The starting design is a 63-residue, three-helix minibinder, and the model finds no definite place for it on its target, a HutD-family protein from Alphaproteobacteria. All structures and effects here are computed predictions, unverified by experiment.

Target: MSIRHLPASDYVTLPWKNGTGSTDEVCLLPEEATRDAFEVRVSRATIAEPGLFSAFAGVERTITLIEGAALSLDFGTHRAELAPLQPYTFDSGLTPHGNPTSGPVRVLNVMAARNAWKLGPARILTRGEHIETAQEEMIVLFAVRGGCEIAGSSQTVSLQEGDSALLDEHAFVGLLADAAVLAVPLKRGQVRD

Starting design: MLEELPELLIRHGLFTPEQFEMLREFRRAYDAYEAAPEKSPEAEADARRRLEALKEAVSKNER

A model of the two together, with the target as the first chain:
Amino acid sequence: MSIRHLPASDYVTLPWKNGTGSTDEVCLLPEEATRDAFEVRVSRATIAEPGLFSAFAGVERTITLIEGAALSLDFGTHRAELAPLQPYTFDSGLTPHGNPTSGPVRVLNVMAARNAWKLGPARILTRGEHIETAQEEMIVLFAVRGGCEIAGSSQTVSLQEGDSALLDEHAFVGLLADAAVLAVPLKRGQVRD
Amino acid sequence: MLEELPELLIRHGLFTPEQFEMLREFRRAYDAYEAAPEKSPEAEADARRRLEALKEAVSKNER
Repeated sequence: MSIRHLPASDYVTLPWKNGTGSTDEVCLLPEEATRDAFEVRVSRATIAEPGLFSAFAGVERTITLIEGAALSLDFGTHRAELAPLQPYTFDSGLTPHGNPTSGPVRVLNVMAARNAWKLGPARILTRGEHIETAQEEMIVLFAVRGGCEIAGSSQTVSLQEGDSALLDEHAFVGLLADAAVLAVPLKRGQVRD
Repeated sequence: MLEELPELLIRHGLFTPEQFEMLREFRRAYDAYEAAPEKSPEAEADARRRLEALKEAVSKNER
């Protein structure tokens, strides 16, 4: 059980094939995972132009608008209008048409393969909390604005704006005033019918 | 010392920039004390002083 610090300076930047942007890979789990085969993928992406999302069969995604004003996701059957710091979860096997209707946006994605992990309800922390984790649970933390200090049983981790952490123990979080921290819980599970 | 930090983080939750820097200073002093192969009473006292200064600073948020 630990707190794993993922500083933004360590993110791996992957350019898009069309040359119009890039995605920062925050982490892939397990350690040997790839974009094509992962249990968990956390990434930060800039969306400057309308376009279809890529399909990731068997994957759930929580997407959060962390910079910019608005992002529209058109699924055909319905449309989701994302506002800043409102996490939204959808079947990443779908390919919605994303439209940054009020200029470029940045998003934080937490993706989980359903055969390995179940995404829990994401939320935005704006004050200090005790975060409890079950034995087969992990929490992704991302410092959207400002910073925070995370204190576990034997270690502490500092997050600057844009840093992430993986938390698989109970921890206490204190925030810089006006900070915002995204928390996305994941619970390890087994494949069901 | 470190065991007092969880309650401080919950109780006060939000830190001004000055208080946040004091929190980080305490953490650095404590980590240095704990990492040392022999525990120095002087290093322990320094970390304790920084913790108490932080506690004093955050108490001013209450009226």

Each round modifies the template, the best design so far. Substitutions are always in the binder, and residues numbered above 100 belong to the target.

## Round 1: positions 6 and 14

Proline 6 to asparagine, in helix 1, accompanies leucine 14 to phenylalanine, in the following loop. Neither original residue has known contacts. With both substitutions, the complex is predicted to be less stable. The binder remains unplaced, so contacts offer no explanation.

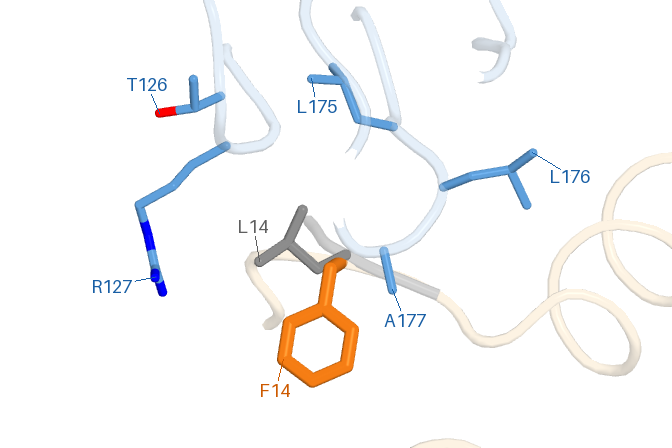
Leucine 14 to phenylalanine near Arg127 and Leu175, with the old side chain gray, the new one orange and target residues blue. Dashes in these pictures mark polar contacts in a single prediction; the text counts only contacts that most of the models share.

## Round 2: positions 2 and 20

Leucine 2 to valine shortens a helix 1 side chain, and phenylalanine 20 to methionine removes a ring from helix 2, both without established partners. The pair hinders predicted binding. Again, no reliable pose emerges to interpret.

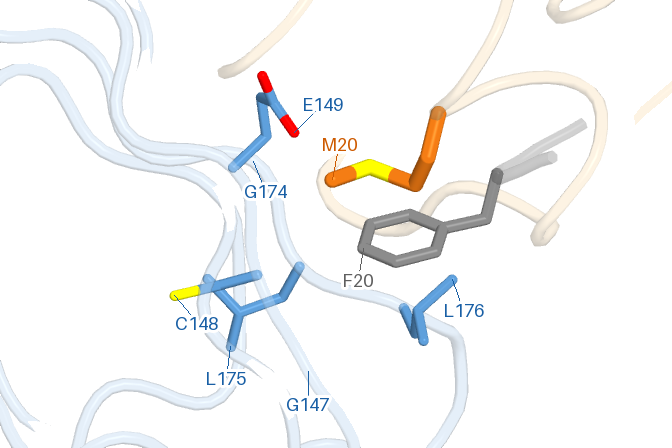
Phenylalanine 20 to methionine near the target's Cys148 and Leu176.

## Round 3: positions 10 and 13

Isoleucine 10 to valine, in helix 1, comes with glycine 13 to isoleucine, in the loop. Their starting contacts are unknown. Swapped in, they impair modelled binding, and placement stays uncertain. A branched side chain may restrict a turn that glycine allows.

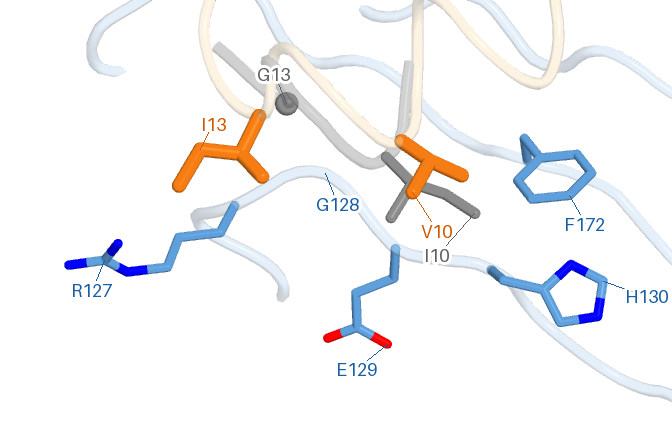
Glycine 13 to isoleucine and isoleucine 10 to valine near the target's Gly128 and Phe172.

## Round 4: positions 2 and 6

Leucine 2 to tyrosine and proline 6 to glutamine alter helix 1, so far without defined contacts. The screen predicts stronger binding, and this becomes the template.

The binder now docks. Tyr2 lies along the target's Ala151 to Thr156 stretch, hydrogen-bonding to the backbone of Gly152 and Gln155. Gln6 bonds to the Gly152 backbone and rests against Phe172. Exposed loop backbone probably rewards these polar groups, though neither substitution can be credited alone.

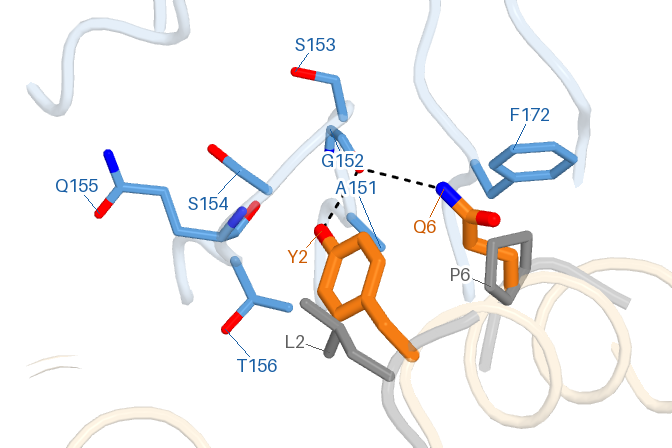
Leucine 2 to tyrosine and proline 6 to glutamine beside the target's Gly152, Gln155 and Phe172.

## Round 5: positions 20 and 24

Next come phenylalanine 20 to leucine and arginine 24 to isoleucine, in helix 2. Phe20 covers the target's Gly147, Cys148, Glu149, Leu175 and Leu176. Arg24 forms a salt bridge with Glu149 and hydrogen-bonds to Ser158 and the Leu159 backbone. The modelled complex becomes far less stable and loses its defined pose. Removing both a broad ring and a polar network plausibly costs too much.

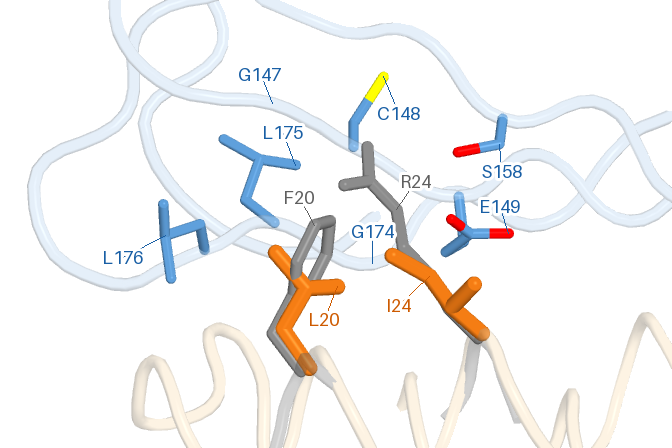
Phenylalanine 20 to leucine and arginine 24 to isoleucine, overlaid on the earlier pose near the target's Glu149 and Leu176.

## Round 6: positions 6 and 20

Glutamine 6 to phenylalanine replaces a partner of the target's Gly152, while phenylalanine 20 to tyrosine adds a hydroxyl to the ring by Cys148. Together they greatly hinder predicted binding, leaving the binder unplaced. Phenylalanine cannot supply glutamine's hydrogen bond, and the hydroxyl may fit poorly.

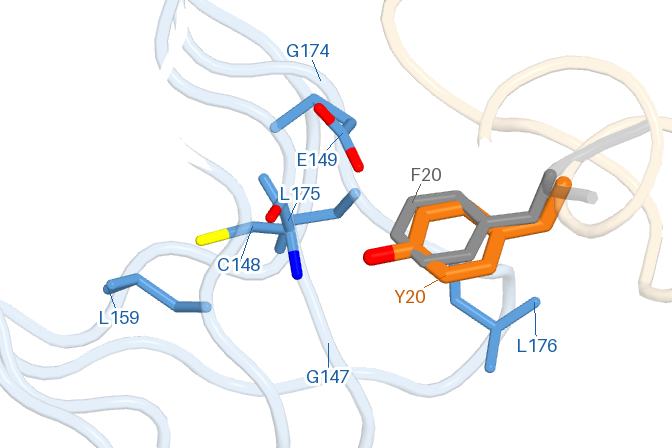
Phenylalanine 20 to tyrosine near the target's Cys148 and Leu175.

## Round 7: positions 2 and 15

Tyrosine 2 to glutamine changes the residue lining the target's Gly152 loop. Phenylalanine 15 to leucine changes a binder loop residue that rests on Gly174 and makes backbone hydrogen bonds with Leu175 and Ala177. Modelled binding is severely impaired, with no dependable docking. Flat rings may cover these glycine-containing surfaces better than the replacements can.

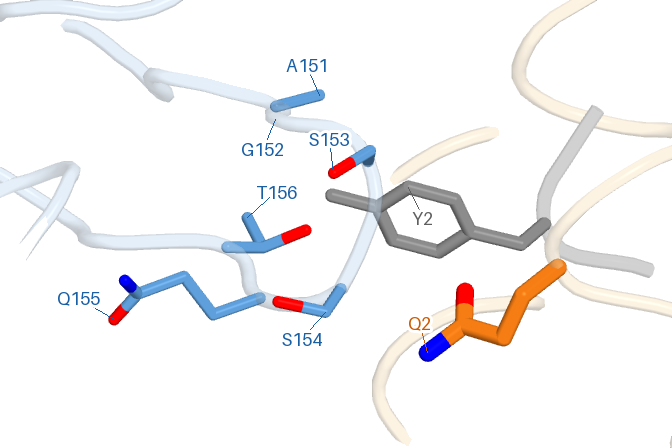
Tyrosine 2 to glutamine beside the target's Ala151 to Thr156 stretch.

## Round 8: positions 15 and 23

Phenylalanine 15 to tyrosine and leucine 23 to phenylalanine enlarge side chains touching the target's Gly174 and Glu149, respectively. Binding is predicted to weaken sharply, and the pose dissolves. Crowding at either site could be responsible.

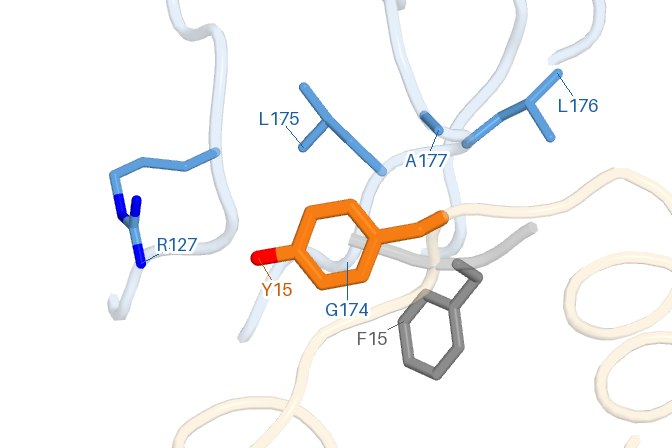
Phenylalanine 15 to tyrosine, overlaid on the earlier pose near the target's Gly174 and Leu175.

## Round 9: positions 27 and 50

Arginine 27 to serine replaces a helix 2 residue that salt-bridges to the target's Glu149 and touches Thr156. Arginine 50 to leucine lies in helix 3, without lasting target contact. The complex is expected to be more stable, and both substitutions enter the template.

Ser27 hydrogen-bonds to Glu149 and still touches Thr156, while Leu50 stays off the interface. Phe20 and Arg24 stop packing against Glu149, and Leu14 leaves Leu175. A compact donor may suit this spot, but the contacts do not clearly explain the gain.

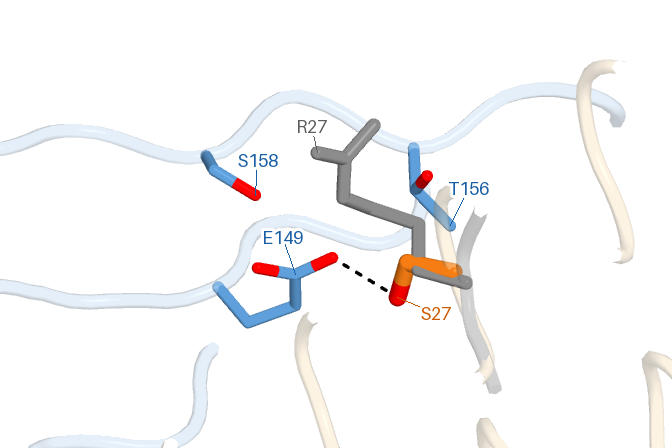
Arginine 27 to serine beside the target's Glu149 and Thr156.

## Round 10: positions 15 and 31

Phenylalanine 15 to tyrosine, over the target's Gly174, now accompanies aspartate 31 to asparagine, at a helix 2 position hydrogen-bonded to Thr156. These greatly hinder predicted binding, and no clear pose survives. Tyr15 is shared with round 8, casting suspicion on its hydroxyl.

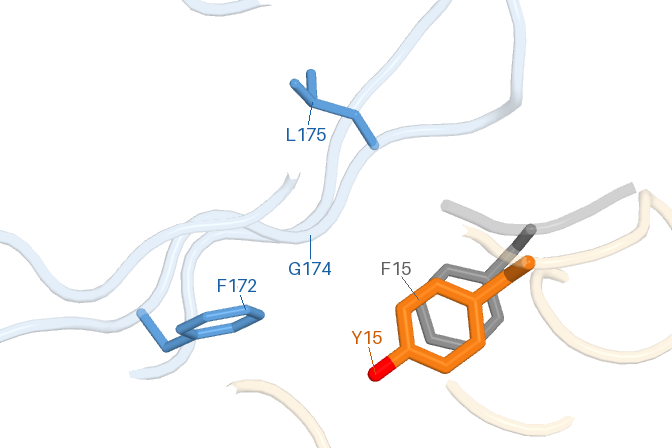
Phenylalanine 15 to tyrosine near the target's Phe172, Gly174 and Leu175.

## Round 11: positions 20 and 24

Phenylalanine 20 to glutamine alters the contact with the target's Leu175 and Leu176. Arginine 24 to histidine replaces a residue now only grazing Glu149, Ser158 and Gln160. Modelled binding falls steeply, and the binder loses its place. A polar amide probably suits the leucine patch poorly.

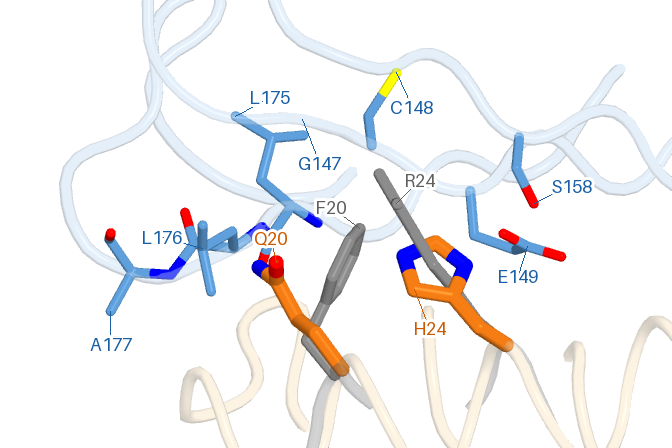
Phenylalanine 20 to glutamine and arginine 24 to histidine, overlaid on the earlier pose near the target's Glu149 and Leu176.

## Round 12: positions 10 and 24

Isoleucine 10 to valine trims a side chain against the target's Phe172, and arginine 24 to phenylalanine removes a charge near Glu149. The prediction is much weaker binding, without settled docking. Arg24 may matter electrostatically despite its light contact, though this pair cannot establish that.

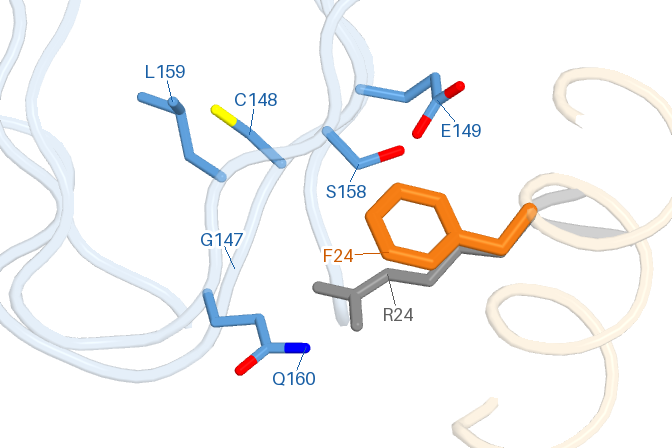
Arginine 24 to phenylalanine, overlaid on the earlier pose near the target's Glu149, Ser158 and Gln160.

## Round 13: positions 14 and 15

Leucine 14 to isoleucine and phenylalanine 15 to isoleucine change loop residues touching the target's Arg127 and Gly174. The computed complex is far less stable, its arrangement unresolved. Branching close to the backbone may disturb the loop's hydrogen bonds to the target.

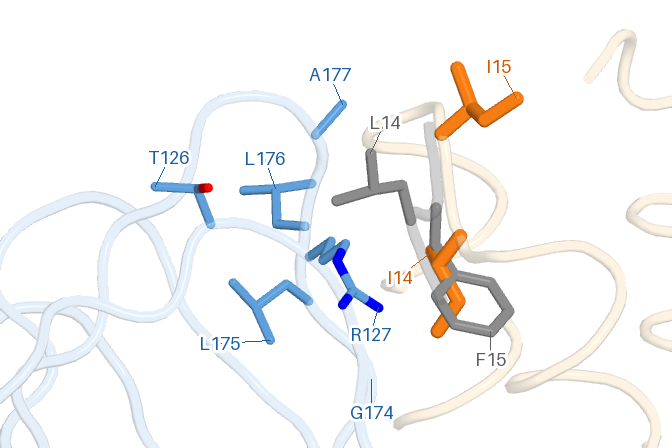
Leucine 14 to isoleucine and phenylalanine 15 to isoleucine, overlaid on the earlier pose near the target's Arg127 and Gly174.

## Round 14: positions 31 and 59

Aspartate 31 to methionine replaces a hydrogen-bond partner of the target's Thr156. Serine 59 to arginine, in helix 3, changes a residue without steady contacts. The pair helps predicted binding and joins the template.

Met31 now leans on Gln155, which Tyr2 still hydrogen-bonds to but no longer packs against. Arg59 makes no lasting contact. Nonpolar packing may serve better here than a charged hydrogen bond, although Arg59 could contribute indirectly.

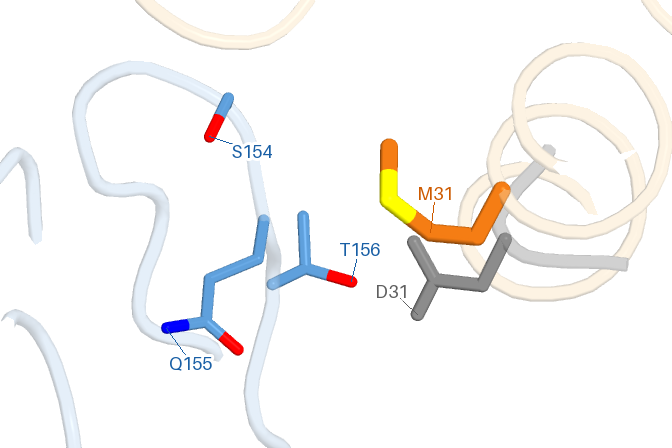
Aspartate 31 to methionine beside the target's Gln155 and Thr156.

## Round 15: positions 20 and 24

Phenylalanine 20 to tyrosine, against the target's Cys148 and Leu176, is paired with arginine 24 to histidine, at the fringe by Glu149. They badly impair modelled binding, and the pose is lost. Keeping a ring at 20 is evidently insufficient: the hydroxyl, the missing arginine or both may be responsible.

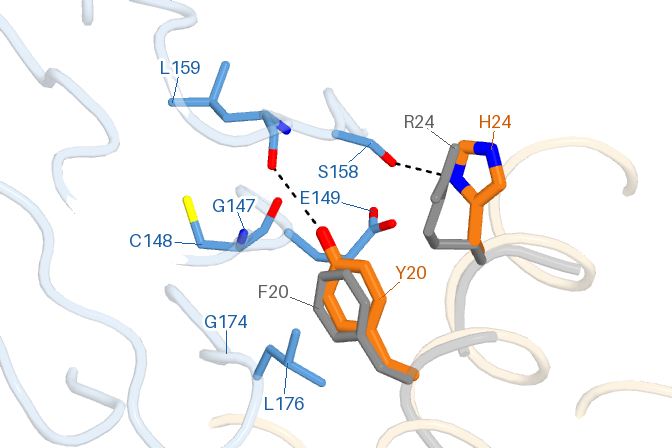
Phenylalanine 20 to tyrosine and arginine 24 to histidine near the target's Cys148, Glu149 and Leu176.

## Round 16: positions 30 and 36

Tyrosine 30 to leucine, in helix 2, and alanine 36 to serine, in the next loop, involve residues that do not consistently touch the target. Predicted binding is essentially unchanged, and the template stays. The replacements also remain off the interface, which likely explains the tolerance.

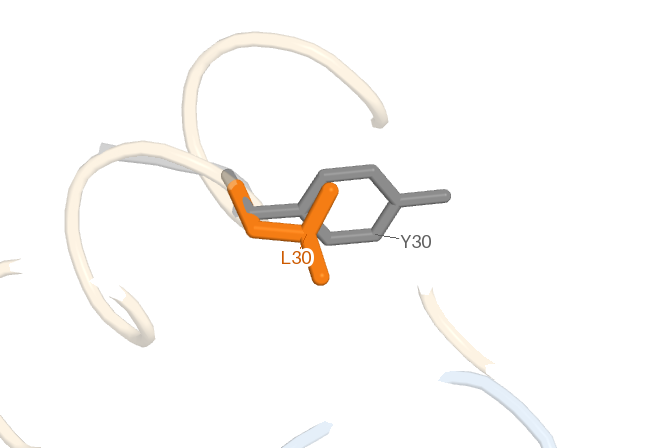
Tyrosine 30 to leucine, with no target residue close enough to draw.

## Round 17: positions 2 and 20

Tyrosine 2 to alanine and phenylalanine 20 to leucine shrink the residues covering the target's Gly152 loop and Leu176 patch. The predicted complex is far less stable, with no trustworthy placement. Losing both rings and tyrosine's hydrogen bonds probably leaves too little grip.

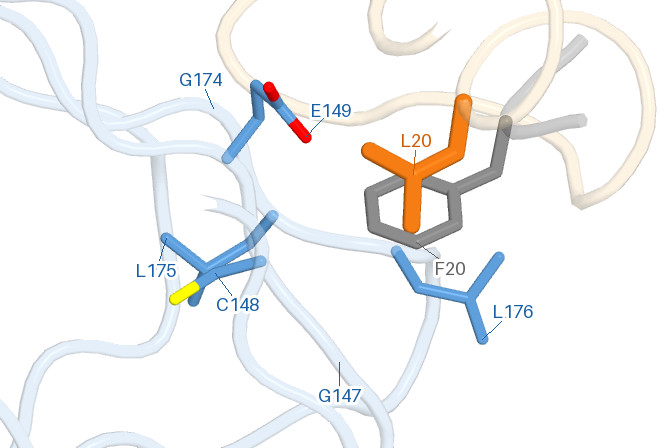
Phenylalanine 20 to leucine near the target's Cys148, Leu175 and Leu176.

## Round 18: positions 8 and 10

Leucine 8 to isoleucine changes a helix 1 residue off the interface, while isoleucine 10 to glycine removes a side chain touching the target's Glu129, His130 and Phe172. The pair is roughly neutral for predicted binding and is not adopted.

Ile8 stays clear, and Gly10 just brushes Phe172. Leu9 loses Gly174, but Tyr2 regains packing on Gln155 and Leu14 on Leu175, perhaps compensating. This tolerance suggests that Phe24 was the larger problem in round 12.

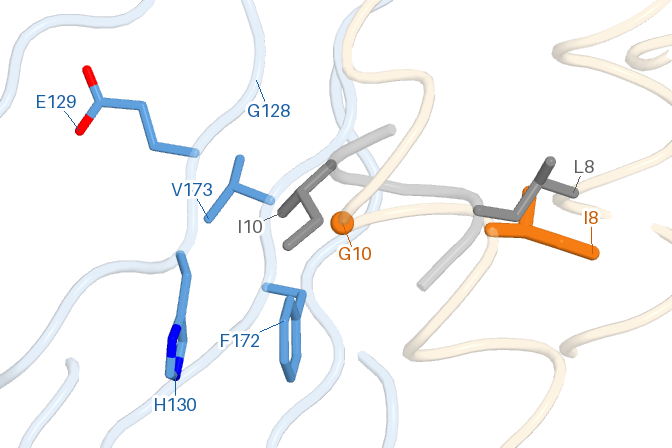
Isoleucine 10 to glycine and leucine 8 to isoleucine near the target's Glu129, His130 and Phe172.

## What the target favors

The best design comes from round 14 and carries Tyr2, Gln6, Ser27, Met31, Leu50 and Arg59. It docks confidently and is predicted to bind far better than the start.

Final design: MYEELQELLIRHGLFTPEQFEMLREFSRAYMAYEAAPEKSPEAEADARRLLEALKEAVRKNER

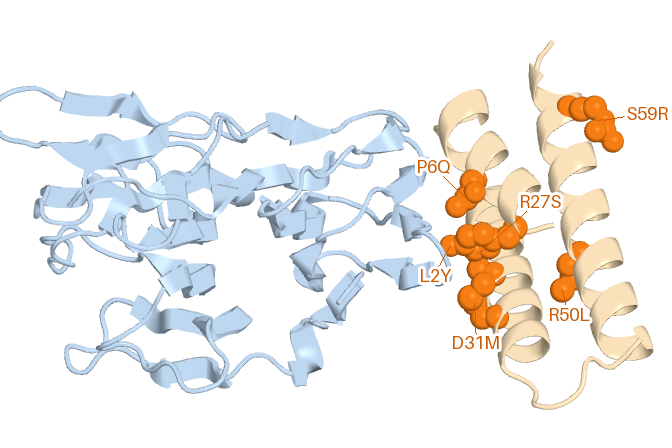
The final complex, with the target pale blue, the binder pale orange and side chains that differ from the start as orange spheres.

The predictions favor tyrosine at binder position 2 and glutamine at 6, hydrogen-bonding to the backbone around the target's Gly152, with Leu9 packing nearby. The binder's loop pairs its backbone with the target through Gly13 and Phe15, while Phe15 and Phe20 cover the Gly174 to Leu176 region. Along helix 2, the models favor Leu23 and a small hydrogen-bonding residue at 27 against Glu149, and methionine at 31 against Gln155. Positions 8, 10, 30 and 36 appear more forgiving.

The predictions disfavor replacing Tyr2, Phe15, Phe20 or Arg24, including seemingly mild swaps of phenylalanine for tyrosine. Because every substitution came paired with another, these are inferences from recurring patterns rather than isolated effects.